A minibinder against a DUF2141 domain, edit by edit

A glycine flanked by leucine and isoleucine side chains marks this site, offering a backbone hydrogen bond in the middle of a greasy loop. It belongs to the target, a DUF2141 domain-containing protein from Jiulongibacter sediminis.

Target sequence: MLSTFLVILYFGLFYSNGELSVTVPDLKNTEAPIYMAIYKDNEDFLNTKKMFTGAKAEPNGNKSAVLKVELPEGEYALAIFQDINGNGELDTNILGIPKEPYGFSKNYKPVFSAPKFRDCSIEVKQDTKVSIRLLD

Starting binder, 83 residues: DPSSFFSGMMGAFSTPKSKEEAVEAFKKMGYSQKEAEELYDLVRYVYSELAKGRSVNVTIKGRSFTVSNLYDLQRAIKKTANQ

A model of the two together, with the target as the first chain:
């Protein structure tokens, strides 16, 4: 009885989650932190505080960073930015292009509108590894 | 928590600055008032063509560029600015 209960609890914890590893290669700035936002649903992608979860990585002088997050298996869209000036706010130029380095899952590159969830969506399974390159 | 950055991303790429703001920014880059106004009209035209999935050839101060995205347009504007 006690062993059966522990087995059920154990499998429940492991069965529901996978590990997502995001590599951010070729950093031009090797000091400023990289923030990642993770979204589960397309209705409010990027424009609310309703991100599913987030992560942060310090490059610590390296030319790449890795963000790791445990997630329930499913479909997600990822956004990253590097906070070069420490203000945590989005500045854009007159064309609406962000001034801070940013990136999206599947290395989606917006050309004339903000990305939609489907443009960036990836499937997270037990172990999922992706790369996201910062633009600009 | 940097959530304000990500929530602001929804407005990015989809809304260029107003004509007044854009013209002032172009003048700070070295364009004349008339050049800045013409450049704003060109930006609006390029937006329209990019939304249709088209690349466009543009001429800015006598220099020709092929523009397939907003980054191409940004580079063309910067290359022709007098700083």
């Amino acid at each position: 009885m006690l062993s059966t209960f522990l087995v059920i609890l154990y499998f429940g914890l492991f069965y529901s989650n996978g590990e997502l590893s995001v590599t951010v290669p070729d950093l031009k700035n090797t000091e400023a932190p990289i923030y990642m936002a993770i979204y589960k649903d397309n209705e409010d992608f990027l424009n609310t505080k309703k991100m599913f979860t987030g992560a942060k990585a310090e490059p610590n002088g390296n030319k790449s960073a890795v963000l790791k997050v445990e997630l329930p298996e499913g479909e997600y869209a990822l956004a990253i930015f590097q906070d070069i000036n420490g203000n945590g706010e989005l500045d854009t130029n007159i064309l609406g292009i962000p001034k801070e380095p940013y990136g999206f899952s599947k290395n989606y590159k917006p050309v004339f509108s903000a990305p939609k969830f489907r443009d960036c969506s990836i499937e997270v399974k037990q172990d999922t590894k992706v790369s996201i390159r910062l633009l600009d | 928590d940097p959530s304000s950055f990500f929530s602001g991303m929804m407005g990015a790429f989809s809304t260029p600055k107003s004509k007044e703001e854009a013209v002032e920014a172009f003048k700070k880059m070295g364009y004349s008032q008339k050049e800045a106004e013409e450049l704003y009209d060109l930006v609006r035209y390029v937006y329209s063509e990019l939304a249709k999935g088209r690349s466009v050839n543009v001429t800015i101060k006598g220099r020709s560029f092929t523009v397939s995205n907003l980054y191409d347009l940004q580079r063309a504007i910067k290359k022709t600015a007098n700083q």

The structures here are computed, and every outcome reflects a prediction about the interface, not a measured affinity.

At the start, binder F13 pairs its backbone with that glycine, target G96. In the same N-terminal loop, binder F5, F6 and M9 cover a hydrophobic surface around target F81 and L90, while the binder's helices gather around target I94, L95 and I97. Each candidate is made by editing the parent, the best binder so far.

1. F5M, F13Y and L70Y together sharply decrease predicted affinity. In the parent, F5 lies against target F81 and L90, F13 against target P98 and Y102, and L70 against target I97 and V111. Tyrosines may be too polar or bulky here, but the candidate has no reliable pose in which to check.

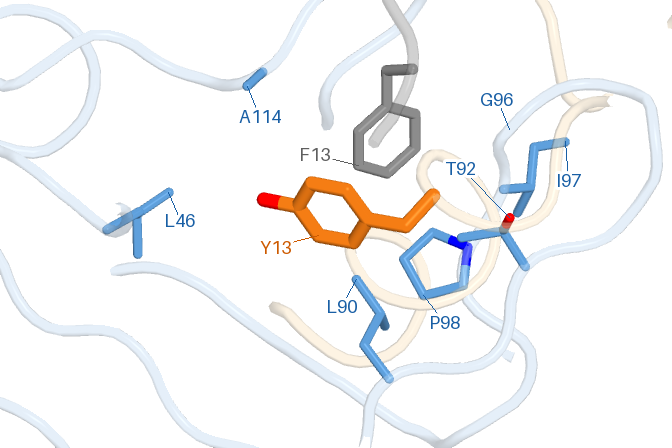
F13Y with target G96, I97 and P98; the old side chain is gray, the new one orange and target residues blue. In every panel, a dashed line is a polar contact in that particular model; the text goes by what most predictions agree on, which may be fewer bonds.

2. With S3L, F13W, L73N and I77V, the candidate ranks far lower, and its placement is uncertain. Binder S3 only grazes the target in the parent, whereas L73 and I77 in helix 3 both hold target L95. Thinning that hydrophobic cover could be costly, as could enlarging the ring at position 13.

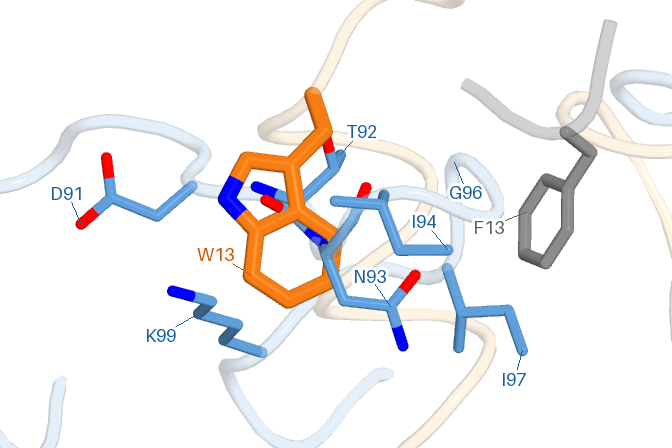
F13W shown with target I94, G96 and I97.

3. The predicted effect of the loop edits S4A, G8D, M10F and N69R is negative. Alanine cannot make the serine's hydrogen bond to the target G88 backbone, and the new charges replace residues near nonpolar target L90 and V111. Phenylalanine is also less adaptable than the methionine on target L46. Without a dependable pose, these remain guesses.

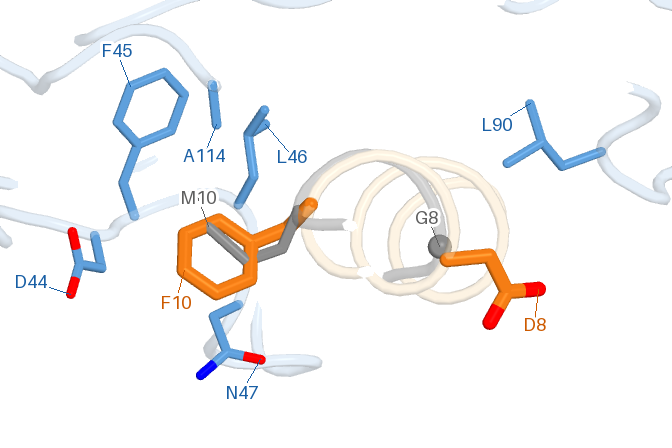
M10F and G8D with target L46, N47 and L90.

4. F5E, M9F and K52R increase predicted affinity, and this candidate becomes the parent. The pose shifts. Binder F9 keeps methionine's contacts with target L46, L90, Y102 and F104 and adds the strand residues A79, I80 and F81, a surface that plausibly suits a broad ring. Binder position 5 leaves target F81 and L90 for Y35 and a salt bridge with K56, while binder R52 has no steady partner. No single edit can take the credit.

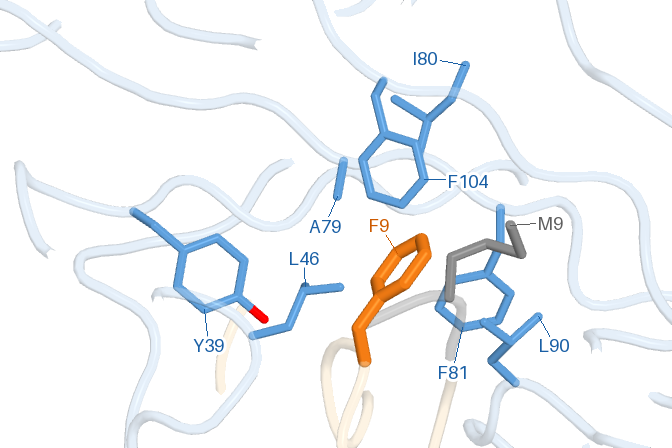
M9F among target L46, A79, F81, L90 and F104.

5. P2N alone ranks lower. The proline rests on target G54, A55 and K56, whereas asparagine finds no lasting contact. The salt bridge from binder E5 to target K56 also goes, suggesting that proline steadies the N-terminus in this parent.

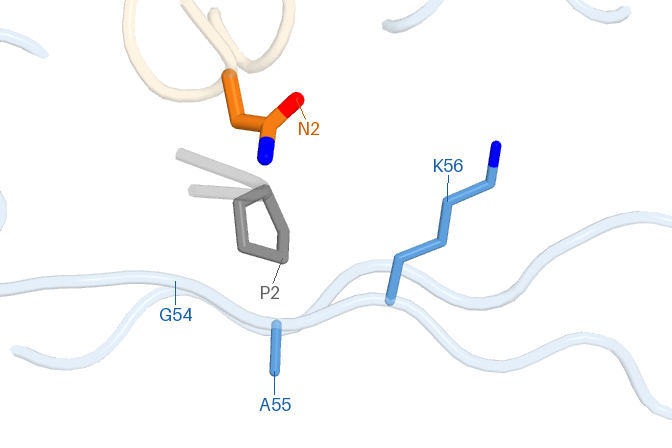
P2N with target G54, A55 and K56.

6. L70I and Y71F, in helix 3, have a positive predicted effect and are carried forward. Both positions still touch target I97, and F71 now reaches target P110. Binder F26 gains contact with target L95 as binder L73 loses it. Dropping the hydroxyl may let the ring settle against the proline, though the isoleucine could contribute too.

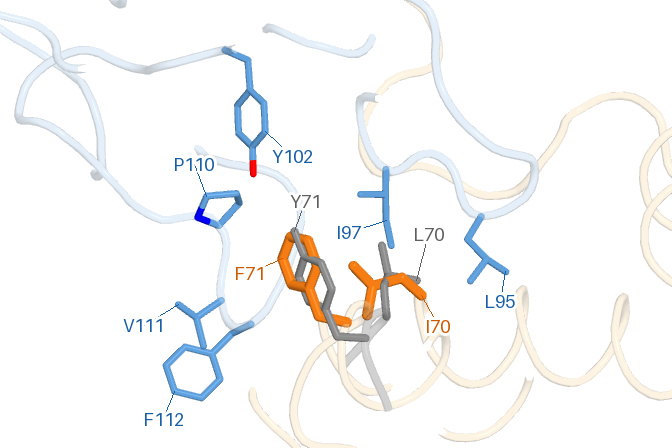
Y71F and L70I beside target I97, P110 and V111.

7. S3G, F13S and I70V bring a large decrease in predicted affinity. No pose can be trusted, but each edit trims a contacting side chain: S3 on target M51 and T53, I70 on target I97, and F13 among target P98, Y102, F104, P110 and P115. Emptying that pocket of prolines and aromatics seems the likeliest cost.

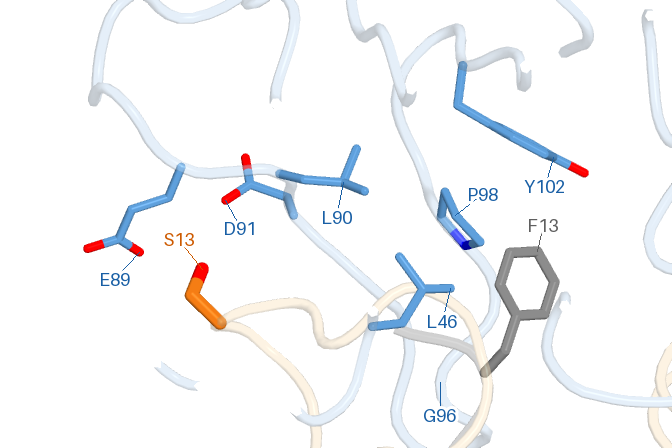
F13S with target G96, P98 and Y102.

8. M10E ranks higher and joins the parent. Both methionine and glutamate lie against target K49 from this loop position. An acid beside a lysine is a reasonable electrostatic match, although no salt bridge appears in the model.

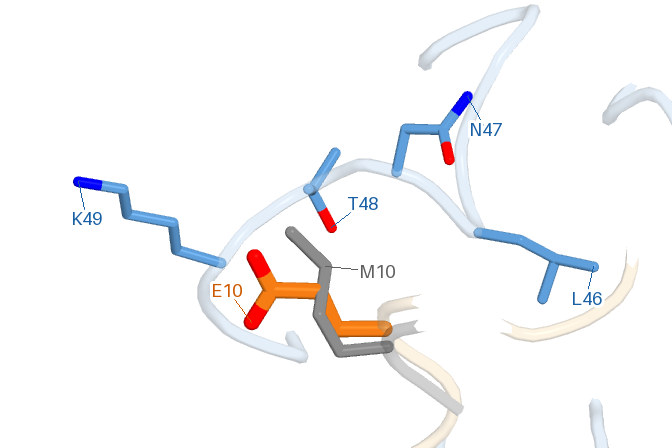
M10E near target N47, T48 and K49.

9. For E5R, F9M, G11E and P16K, the predicted effect is strongly negative, and the binder cannot be placed with confidence. Arginine reverses the charge that pairs with target K56, and methionine removes the ring lying on target A79, I80 and F81. Binder G11 and P16 hardly meet the target, but may shape the loop.

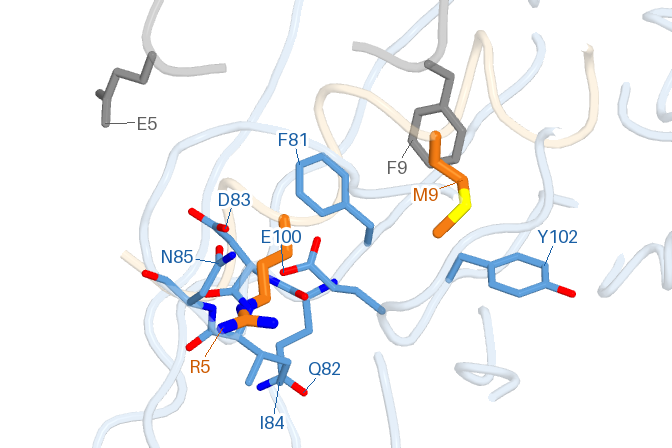
F9M and E5R with target F81, E100 and Y102.

10. With F6D, G8L, Q33E and S64T, predicted affinity increases, and all four edits are kept. Binder L8, formerly a glycine with only glancing contacts, takes over target Y35, A37, M51 and F81 from the old F6. Binder D6 forms a salt bridge with target K50, and binder S7 gains hydrogen bonds to target Y39 and the K49 backbone. Binder positions 33 and 64 stay off the interface, so this exchange of roles in the loop is the likelier explanation.

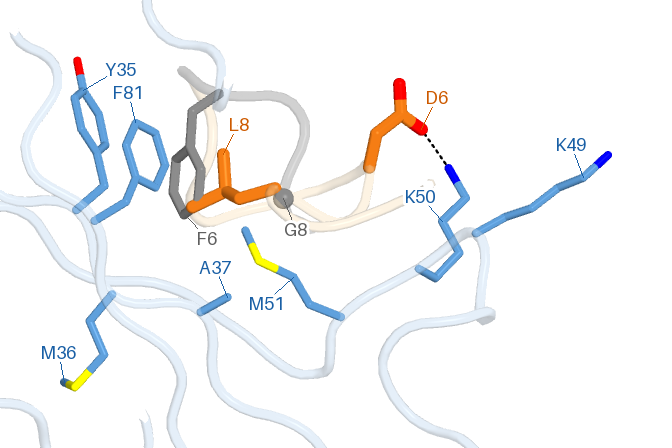
F6D and G8L with target Y35, A37, K50, M51 and F81.

11. The candidate carrying F9Y and F71K ranks much lower and lacks a reliable pose. The parent's F9 is surrounded by nonpolar target residues, including L46, F81 and F104, and its F71 lies on target I97 and P110. Burying a hydroxyl at one site or a charge at the other would probably cost hydration with little return.

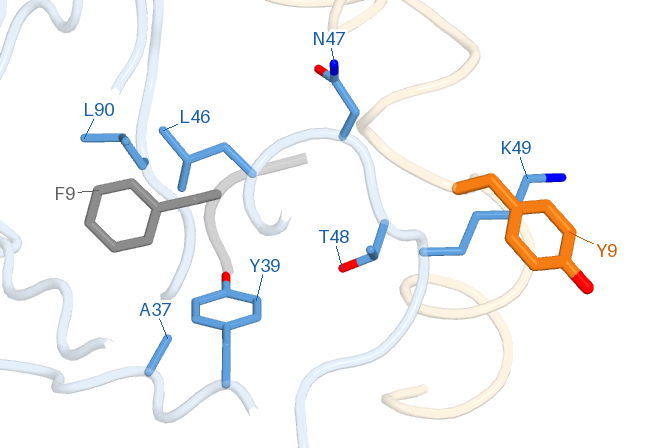
F9Y with target A37, Y39, L46 and L90.

12. G11D, S14E and I70F decrease predicted affinity steeply. The acids replace small loop residues that skim target G96, and the ring replaces an isoleucine fitted against target L95 and I97. Crowding around this target loop is plausible, but the new geometry is unresolved.

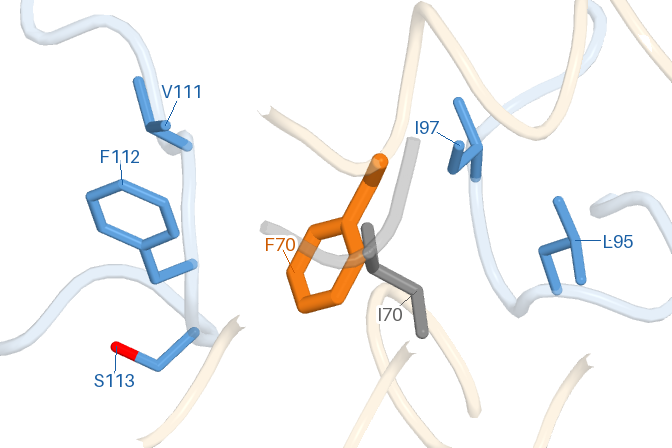
I70F with target L95, I97 and V111.

13. Y45R, in helix 2, has a negative predicted effect. Neither side chain contacts the target steadily, and the only change is an added contact between binder A22 and target I94. The contacts do not explain this result.

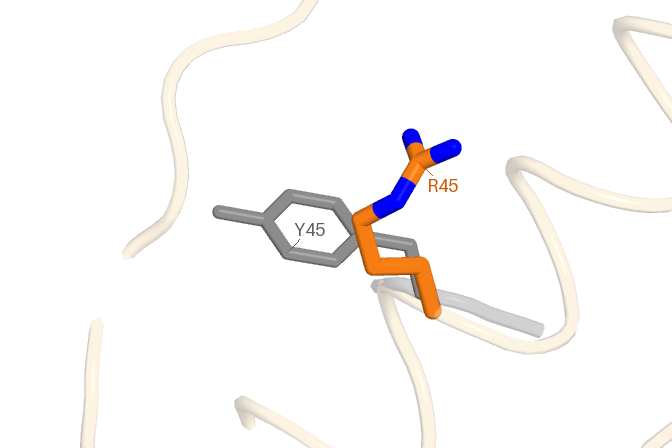
Y45R, with no target residue close enough to draw.

14. After A12G and A25V, the design ranks far lower, with no convincing pose. In the parent, A12 brushes target L90 and G96, and A25 in helix 1 sits on target I94. Glycine may loosen the loop, while branched valine may suit neither the helix nor the space available.

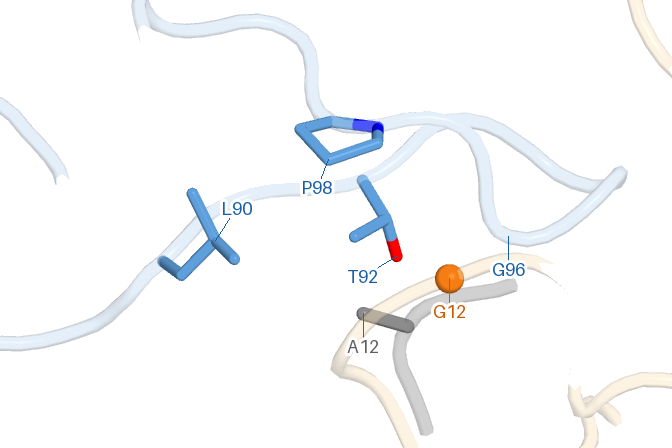
A12G with target L90, T92, G96 and P98.

15. A51P increases predicted affinity and gives the next parent. Neither alanine nor proline holds the target, but neighbouring binder R52 gains a hydrogen bond to target S113. Binder Y47 and A22 also reach target A114 and I94 respectively, while binder V43 leaves target L95. Proline probably acts indirectly, by restricting the loop after helix 2.

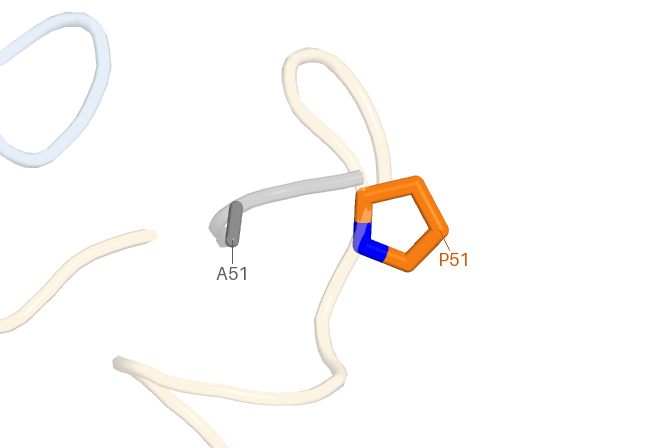
A51P, with no target residue within drawing distance.

16. N69M leaves predicted affinity about the same, so the parent stays. Asparagine hydrogen-bonds to the target V111 backbone, whereas methionine spreads along target P110 to S113. The wider packing may be offset by losing that bond and the contacts of binder Y47 and F71 with target A114 and V111.

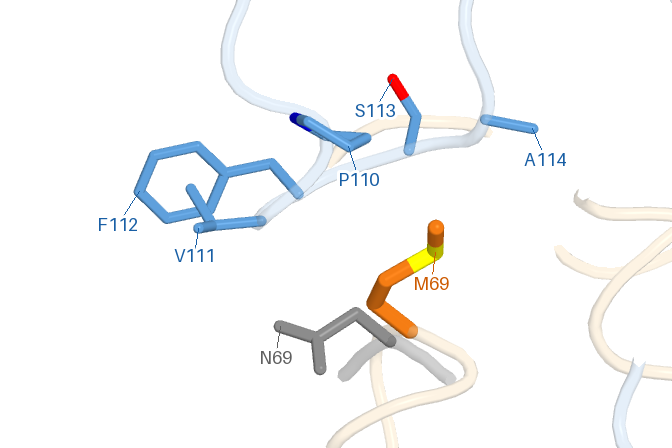
N69M alongside target P110, V111, F112 and S113.

17. R52K, F71Y and Q74R together rank lower. The parent's R52 hydrogen-bonds to target Y108 and S113 and forms a salt bridge with target D119; lysine keeps none of this. Binder R74 retains glutamine's packing but loses its hydrogen bond to target N93. Binder Y71 gains bonds to target Y102 and the P110 backbone, apparently too little to compensate.

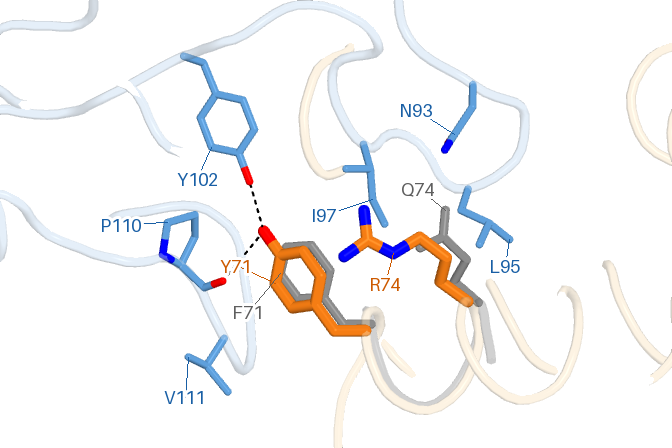
F71Y and Q74R with target N93, I97, Y102 and P110.

18. The predicted effect of P2A is roughly neutral, and the edit is not kept. By now the proline has no steady target contact, and alanine merely grazes target F52, so there seems little to lose or gain.

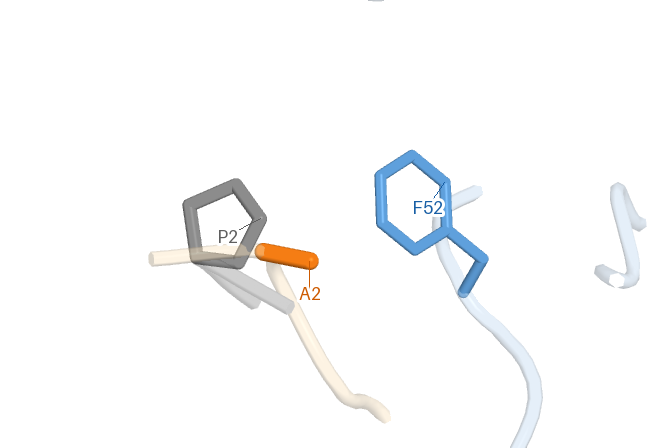
P2A with target F52.

The best design is candidate 15, which ranks far above the start and has a confidently predicted interface. It carries F5E, F6D, G8L, M9F, M10E, Q33E, A51P, K52R, S64T, L70I and Y71F.

Final sequence: DPSSEDSLFEGAFSTPKSKEEAVEAFKKMGYSEKEAEELYDLVRYVYSELPRGRSVNVTIKGRTFTVSNIFDLQRAIKKTANQ

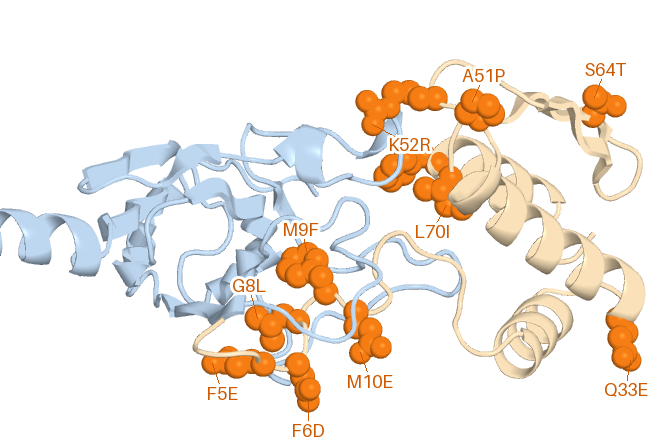
The final complex, with the target pale blue, the binder pale orange and side chains that differ from the start as orange spheres.

For this target, the predictions favor a binder loop with three hydrophobic anchors: leucine at 8 against target A37, M51 and F81, phenylalanine at 9 among target L46, F81 and F104, and phenylalanine at 13 among target P98, Y102 and P110, its backbone bonded to target G96. Polar neighbours complete the loop, with acids at binder 6 and 10 beside target K50 and K49, and serine at 7 bonding to target Y39.

They also favor close nonpolar packing around target I94, L95 and I97, supplied by binder A25, F26, I70, F71 and I77. At the rim, binder Q74 bonds to target N93, and binder R52, following a proline, reaches target Y108, S113 and D119.

The predictions argue against replacing the phenylalanines at binder 9 and 13, adding charge or bulk around the target's hydrophobic loop, and giving up the rim bonds of binder 52 and 74. These warnings come from candidates with several edits, so they apply more firmly to the combinations than to any one substitution.